# Reshaping an antibody against an arginyl-tRNA synthetase domain

A glutamate at the start of a strand, ringed by antibody arginines in the starting model, marked this site on the arginyl-tRNA synthetase N-terminal domain-containing protein from Rhizobium. All structures and binding effects described here were computed, and none was measured.

Target: MSVKSAALAALASAYKLNGLEAAPSVVRSTKPEFGDLQCNDMMPLAKAAGKTARELAASVATAAHHDVFEDVSVAGPGFLNFRLSNETIAQRRQLCWEIPR

Starting antibody Fv: VH: EVQLVQSGAEVKKPGASVKVSCKASGYNATYGPTHWVRQAPGQGLEWMGRIRFRRGGTNYAQKFQGRVTMTRDTSISTAYMELSRLRSDDTAVYYCARYRLQYWGQGTLVTVSS VL: QSVLTQPPSVSEAPRQRVTISCSGSSSNMENNDMHWYQQLPGKAPKLLIYYDFARAAGVSDRFSGSKSGTSASLAISGLQSEDEADYYCAARDRSLRRWVFGGGTKLTVL

The predicted pose of the binder on its target:
Amino acid sequence: MSVKSAALAALASAYKLNGLEAAPSVVRSTKPEFGDLQCNDMMPLAKAAGKTARELAASVATAAHHDVFEDVSVAGPGFLNFRLSNETIAQRRQLCWEIPR
Amino acid sequence: EVQLVQSGAEVKKPGASVKVSCKASGYNATYGPTHWVRQAPGQGLEWMGRIRFRRGGTNYAQKFQGRVTMTRDTSISTAYMELSRLRSDDTAVYYCARYRLQYWGQGTLVTVSS
Amino acid sequence: QSVLTQPPSVSEAPRQRVTISCSGSSSNMENNDMHWYQQLPGKAPKLLIYYDFARAAGVSDRFSGSKSGTSASLAISGLQSEDEADYYCAARDRSLRRWVFGGGTKLTVL
Repeated sequence: MSVKSAALAALASAYKLNGLEAAPSVVRSTKPEFGDLQCNDMMPLAKAAGKTARELAASVATAAHHDVFEDVSVAGPGFLNFRLSNETIAQRRQLCWEIPR
Repeated sequence: EVQLVQSGAEVKKPGASVKVSCKASGYNATYGPTHWVRQAPGQGLEWMGRIRFRRGGTNYAQKFQGRVTMTRDTSISTAYMELSRLRSDDTAVYYCARYRLQYWGQGTLVTVSS
Repeated sequence: QSVLTQPPSVSEAPRQRVTISCSGSSSNMENNDMHWYQQLPGKAPKLLIYYDFARAAGVSDRFSGSKSGTSASLAISGLQSEDEADYYCAARDRSLRRWVFGGGTKLTVL
């Protein structure tokens, strides 16, 4: 399972628990301080959910779990930032080292 | 809703080991880690470590490295914390917690006395 | 060692407002989300505030959280005798990949 697929799976579960009917989306983080992947869905979903984007983000982050990630944090107006676990980082480094350039 | 039920209180002698269980109900066993936090009498909360159910990966606080072992049995939704080479300052209430420390067990008192 | 510092105790009269502070290094505060727990005597901790300001389910709006710079605060308005408890701040230290608790603050309602 790719790290993107793992994030989408965790978000799909969390969306269901929060009554959100949207398909989740993630992008690759552009800066290290934002972690590895970012979900920007909370702003467009907040109005329909009857919450602020940060409040919705906190609720979704609390429910979003997968062993690929060590942490899911809330930043700014309601961005969700995903950081890879050490085990996942080690697995990706091993594969990269073993693959010819 | 998630409920965490821990094993009962224990009295141990110095040098012994203790194994505390934490059974979860009303949740998927593949969801997130189980954390262990202890509290000595009259003292604050101290994070000991966590175990992930799916892969069994552990992360221990440096203070407990070499003395703590965390395991799980996914078939019965139960996590375990074993602390070895007990000493009197290990007397504490031991809690399990889940979902980024949102849900807590009732605590297990472990008394270490000679 | 806790890297999150709380006053050991605070007190205030009924129906008044109290603020409990939690201070840490910039790496503990700016890069990490802050959570707050209430512990009633003889009970397990109960989550009050997560991700700096969000109230947990069933928590009164008398409880609020904020964070600025190297300091976080839990505010309790309309103080009641049942608010007498120990209060802990907690954060996840991303570099050590562990949870850190403040030393706790005992609230007395006089």

H: and L: mark the antibody's heavy and light chains, each numbered sequentially, and unprefixed residues belong to the target. Each mutant was made from the running best, initially the starting antibody, and compared with it.

## H:Y31G/L:R97D

As I read the prediction, H:Y31G/L:R97D was a large loss for binding. In CDR-L3, L:Arg97 had formed a salt bridge with Glu70 and hydrogen bonds with Asn86 and the Leu84 backbone, while H:Tyr31 in CDR-H1 only grazed Ser13. The mutant could not be placed reliably on the target. Repulsion between the new aspartate and Glu70 was plausible, though the glycine may have contributed.

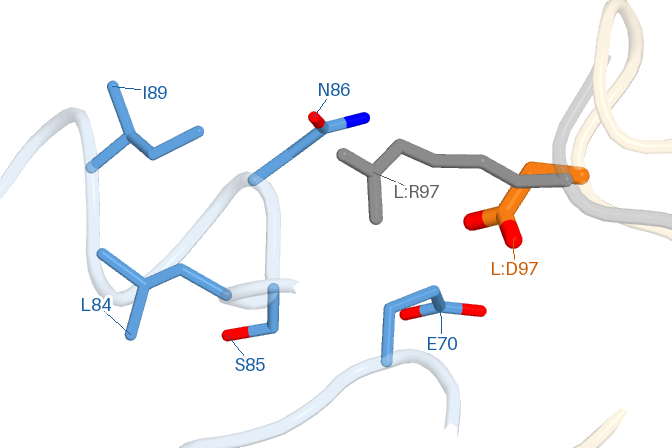
L:R97D near Glu70, Leu84 and Asn86, with the old side chain gray, the new one orange and target residues blue. Here and below, any dashes link polar atoms that lie close in one sampled model; only those that persist from model to model count as bonds in the text.

## H:Y99Q/L:R97K

Predicted binding after H:Y99Q/L:R97K remained comparable, and the starting antibody was kept. L:Lys97 lost the salt bridge and the Leu84 bond but still touched Glu70 and hydrogen-bonded to Asn86. In CDR-H3, H:Gln99 rested against His65, which the tyrosine had hardly reached. A positive hydrogen-bond donor may have been enough at L:97.

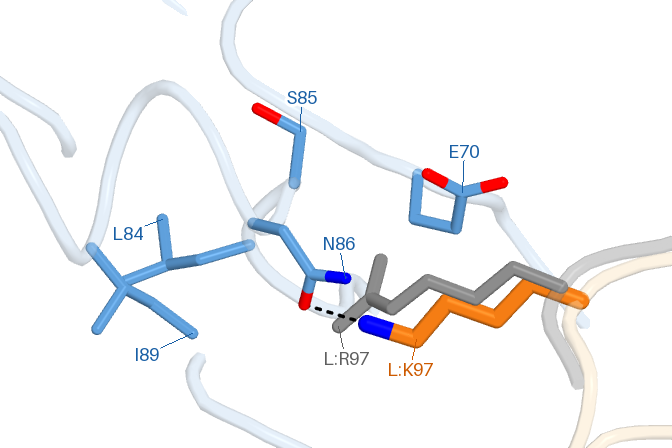
L:R97K beside Glu70, Leu84 and Asn86.

## H:R52L/L:R94N

With H:R52L/L:R94N, recognition of the target was expected to improve, and this mutant became the running best. In CDR-H2, H:Leu52 traded arginine's Glu70 salt bridge and Phe69 backbone bond for contact with Glu87. In CDR-L3, L:Asn94 gave up bonds to Asp71 and Ser73 but stayed against Arg83, no longer opposing its positive charge. That relief may have helped, as may new hydrogen bonds elsewhere, including one from H:Gln102 to the Thr62 backbone.

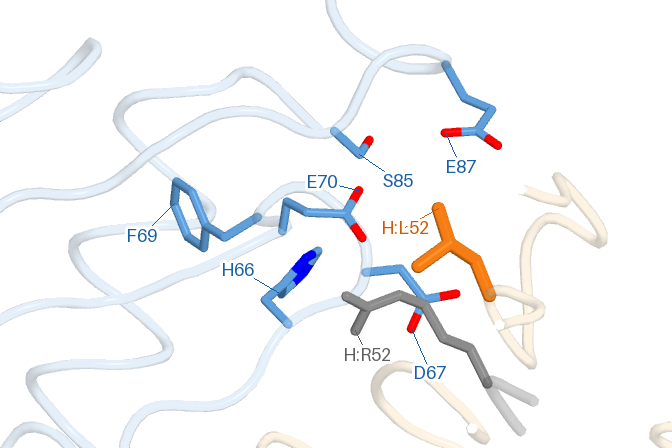
H:R52L among Asp67, Phe69, Glu70 and Glu87.

## H:R50K/H:L52R

By the model's reckoning, H:R50K/H:L52R was a weaker binder than the running best. The restored H:Arg52 formed salt bridges with Glu70 and Glu87, whereas H:Lys50 kept only Glu70 of that pair. Backbone bonds from H:Arg55 to Asp67 and H:Thr58 to Glu87 disappeared, suggesting that the added charge came at the expense of CDR-H2's fit.

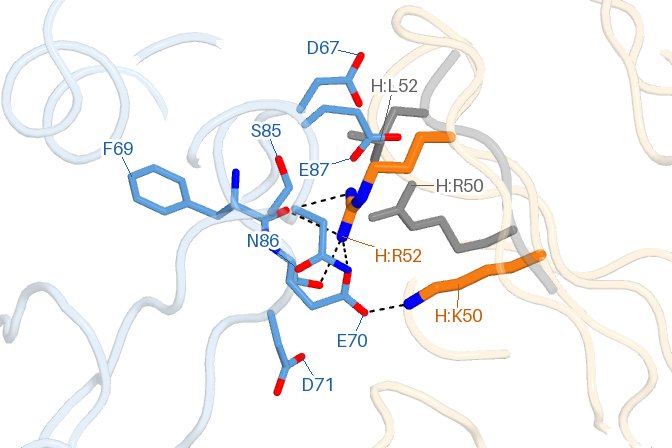
H:R50K/H:L52R near Glu70 and Glu87.

## H:R55M

I read H:R55M as a predicted gain for binding, and it was carried forward. This CDR-H2 methionine lost arginine's hydrogen bonds to Thr88 and Gln91, kept the backbone bond to Asp67, and lay against both Asp67 and Glu87. Its flexible, nonpolar chain may have covered their carbon atoms without the cost of stripping water from a charged group.

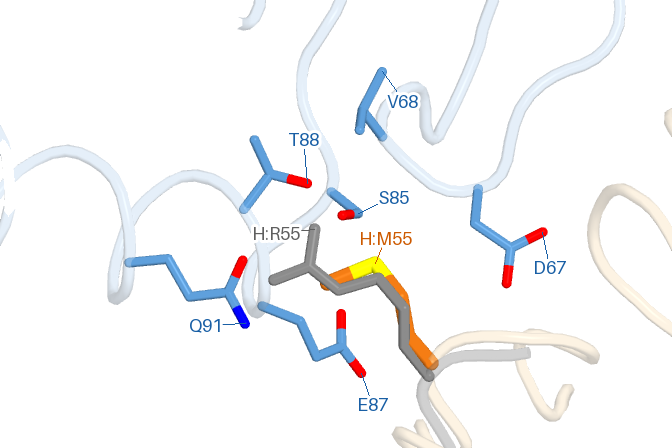
H:R55M near Asp67, Glu87, Thr88 and Gln91.

## H:G32T/H:R54L

Modelled binding after H:G32T/H:R54L improved, giving a new running best. In CDR-H1, H:Thr32 replaced glycine's backbone bond to Asp67 with contact against His65. H:Tyr31 now bonded to Asp67, backbone to backbone, and H:Arg100 engaged His65. In CDR-H2, H:Leu54 preserved arginine's contacts with Asp67, so the charge there appeared dispensable.

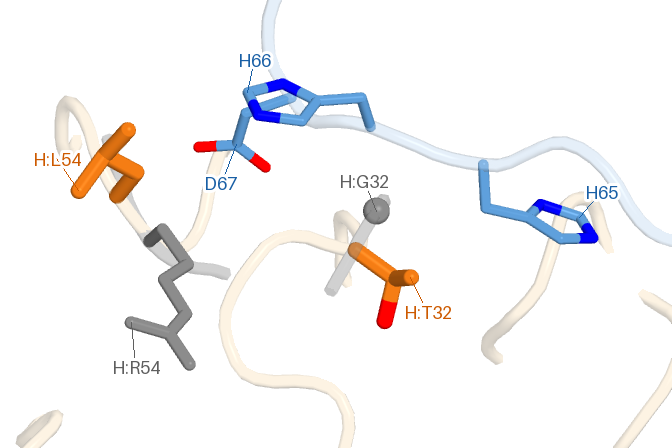
H:G32T/H:R54L along His65, His66 and Asp67.

## H:Y31P/L:Y51K

With H:Y31P/L:Y51K, recognition was forecast to deteriorate sharply. In CDR-L2, L:Tyr51 had spanned Ala58, Ala61 and Thr62 on a helix and the strand from Val72 to Val74. Lysine kept the Val72 backbone bond but lay only against Ala58 and Val74, while H:Pro31 lost tyrosine's contact with His66. Both replacements removed a broad ring, and either could have been costly.

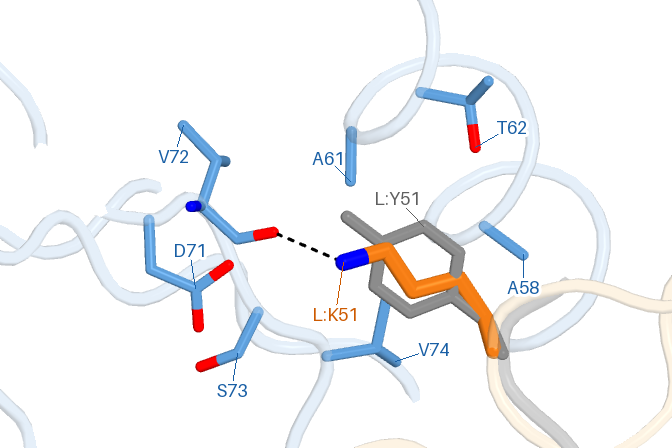
L:Y51K against Ala58, Ala61, Thr62 and Val72 to Val74.

## H:Y99F/H:Q102L

The model rated H:Y99F/H:Q102L a much weaker binder than the running best. H:Phe99 met His65 as tyrosine had. H:Leu102, also in CDR-H3, still touched Thr62 but could not reproduce glutamine's hydrogen bonds to Thr62 and His65, making the missing amide the likelier cause.

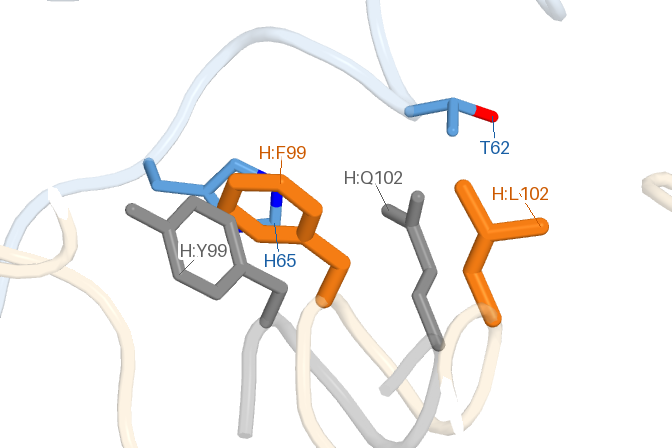
H:Y99F/H:Q102L beside Thr62 and His65.

## H:Y99F/H:R100N

To my eye, H:Y99F/H:R100N was a predicted loss for binding. H:Arg100 had hydrogen-bonded to His65 and the backbones of Ala61 and Ala64, and touched Val72. The shorter asparagine merely leaned on His65, as did H:Phe99. Arginine's reach probably suited the end of this helix, where backbone carbonyls can accept hydrogen bonds.

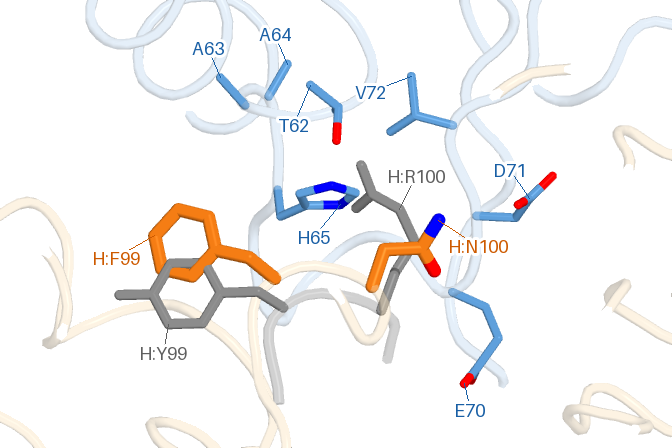
H:Y99F/H:R100N near Ala64, His65 and Val72.

## L:Y51F/L:D52E

Computed binding after L:Y51F/L:D52E deteriorated greatly. Without the hydroxyl, L:Phe51 lost the Val72 backbone bond, although it still covered the helix and Val74. The longer L:Glu52 scarcely reached Arg54, with which aspartate had formed a salt bridge. H:Arg100 also lost contacts, so these conservative CDR-L2 replacements seemed to disturb a precise fit.

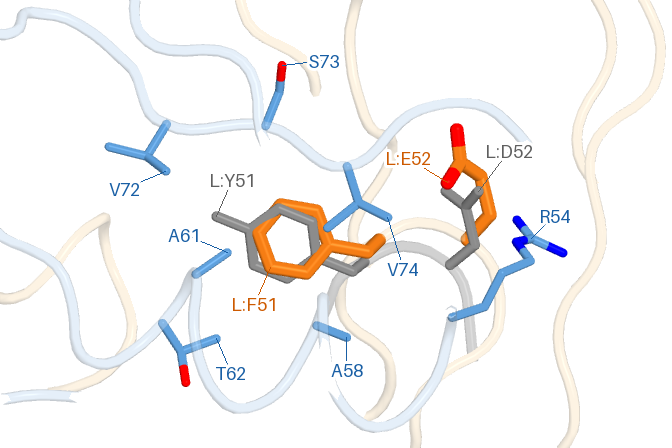
L:Y51F/L:D52E near Arg54, Ala58 and Val72.

## H:P33Y/L:D33L

With H:P33Y/L:D33L, recognition was expected to fall steeply. Where proline had only brushed Asp67, H:Tyr33 gained hydrogen bonds to the Phe69 and Glu70 backbones. In CDR-L1, however, L:Leu33 lost aspartate's bond to the Val74 backbone, and CDR-H3 lost contacts with His65. The missing bond, the bulky new ring or both could have been responsible.

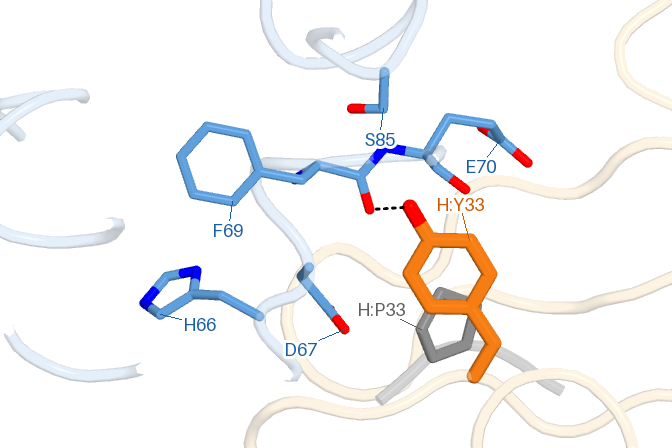
H:P33Y beside Asp67, Phe69 and Glu70.

## H:Y31S/H:T32G

In the model, H:Y31S/H:T32G bound far more weakly than the running best. H:Ser31 lost the His66 contact and Asp67 backbone bond, and H:Gly32 left His65 to bond with Asp67. H:Arg100 lost its hydrogen bonds to Ala61, Ala64 and His65, suggesting that the larger CDR-H1 side chains had helped hold it in place.

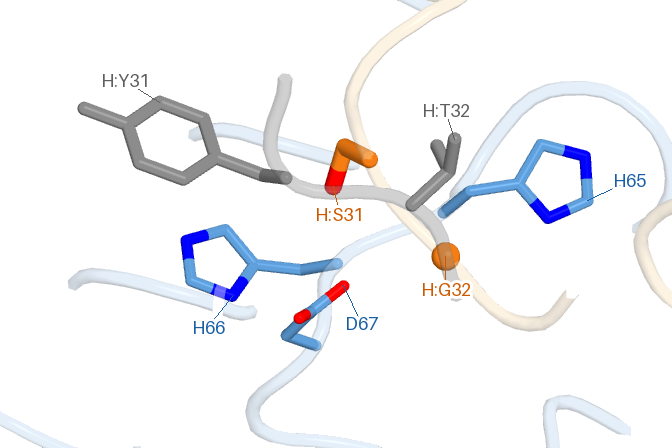
H:Y31S/H:T32G along His65, His66 and Asp67.

## H:R100N

The way I saw the prediction, H:R100N alone was a loss for binding. Asparagine again retained only the His65 contact, and H:Gln102 lost bonds to His65 and the Thr62 backbone. This replacement was therefore sufficient to account for the earlier H:Y99F/H:R100N result.

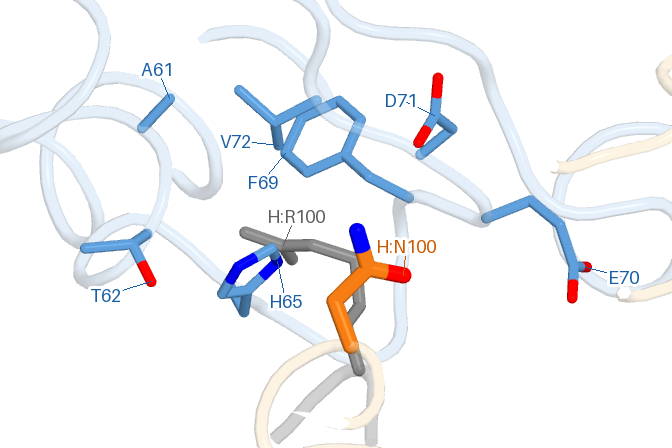
H:R100N near Ala61, His65 and Val72.

## H:Y99R/L:R97L

Predicted binding after H:Y99R/L:R97L deteriorated markedly. L:Leu97 touched Glu70 but lost the salt bridge and the bonds to Leu84 and Asn86. H:Arg99 left His65 for the Ala63 backbone, while H:Gln102 lost its hydrogen bonds. The result fitted a need for a positive donor at L:97, though disruption of CDR-H3 could also have explained it.

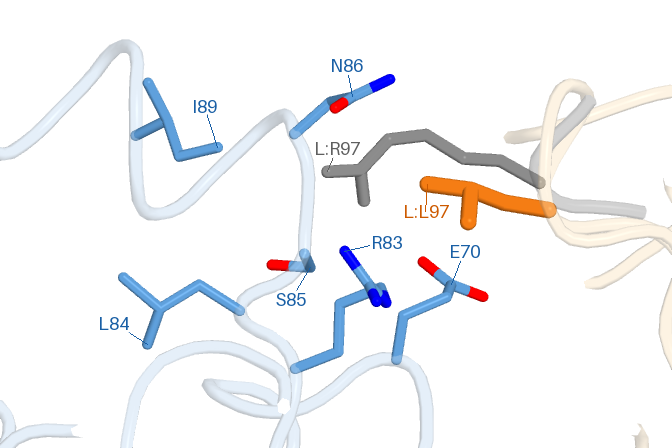
L:R97L beside Glu70, Leu84 and Asn86.

## H:M55N/H:T58R

With H:M55N/H:T58R, recognition was projected to deteriorate. H:Asn55 made only glancing contact, losing methionine's Asp67 backbone bond and its fit against Glu87. In the same loop, H:Arg58 kept threonine's backbone bond to Glu87 without adding a salt bridge. The short, polar asparagine was the more visible suspect.

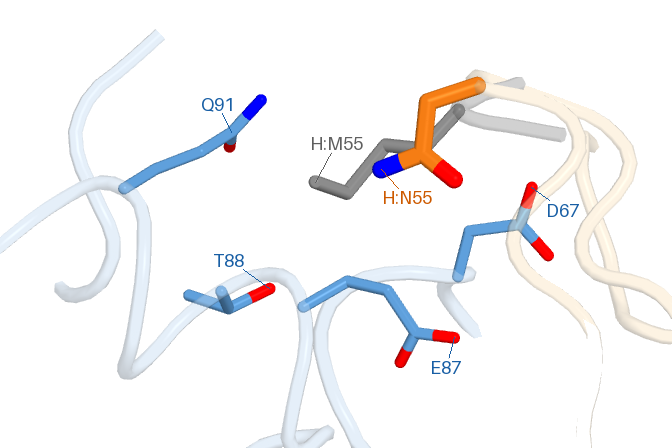
H:M55N near Asp67 and Glu87.

## H:T32G

By the model's estimate, H:T32G was a weaker binder than the running best. Glycine regained its Asp67 bond, but its own His65 contact vanished, as did that of H:Arg100 and the H:Tyr31 bond to Asp67. This isolated the value of threonine and suggested that H:Y31S had deepened the loss when the two were combined.

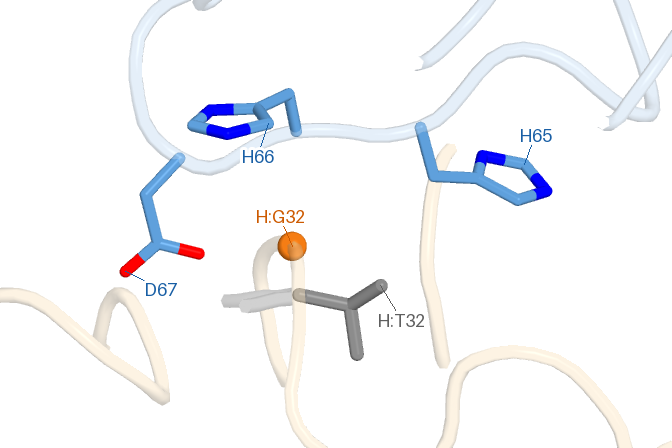
H:T32G beside His65, His66 and Asp67.

## What this target wants

The best design carried H:G32T/H:R52L/H:R54L/H:R55M/L:R94N. It had a confidently modelled interface and was predicted to bind far better than the starting antibody.

Final antibody: VH: EVQLVQSGAEVKKPGASVKVSCKASGYNATYTPTHWVRQAPGQGLEWMGRILFLMGGTNYAQKFQGRVTMTRDTSISTAYMELSRLRSDDTAVYYCARYRLQYWGQGTLVTVSS VL: QSVLTQPPSVSEAPRQRVTISCSGSSSNMENNDMHWYQQLPGKAPKLLIYYDFARAAGVSDRFSGSKSGTSASLAISGLQSEDEADYYCAARDNSLRRWVFGGGTKLTVL

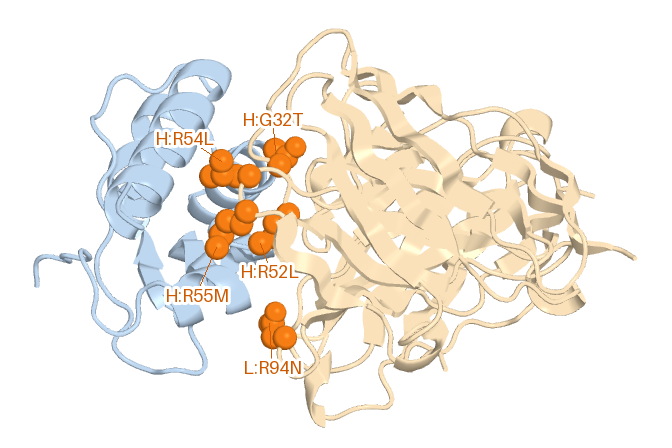
The final complex, with the target pale blue, the antibody pale orange and side chains that differ from the start as orange spheres.

The predictions favored selective use of positive charge: H:Arg50 between Glu70 and Glu87, arginine or perhaps lysine at L:97 beside Glu70 and Asn86, and H:Arg100 reaching the backbones of Ala61 and Ala64. Around Asp67 and Glu87 they favored nonpolar H:Leu52, H:Leu54 and H:Met55 with backbone hydrogen bonds, and beside Arg83 the neutral L:Asn94.

Along Thr62, His65 and His66, they favored the ring of H:Tyr31, the small branched H:Thr32 and the amide of H:Gln102. Across the helix and neighboring strand, they favored L:Tyr51 with both ring and hydroxyl, L:Asp52 facing Arg54 and L:Asp33 bonding to Val74.

Only the preferences at H:32, H:55 and H:100 were isolated by single replacements, and the rest were inferred from pairs. On that evidence, the predictions argued against an acidic or nonpolar residue at L:97, shrinking H:Tyr31, H:Thr32 or H:Arg100, removing polar groups that bond to the target's backbone, and adding arginine simply because an acid lies nearby.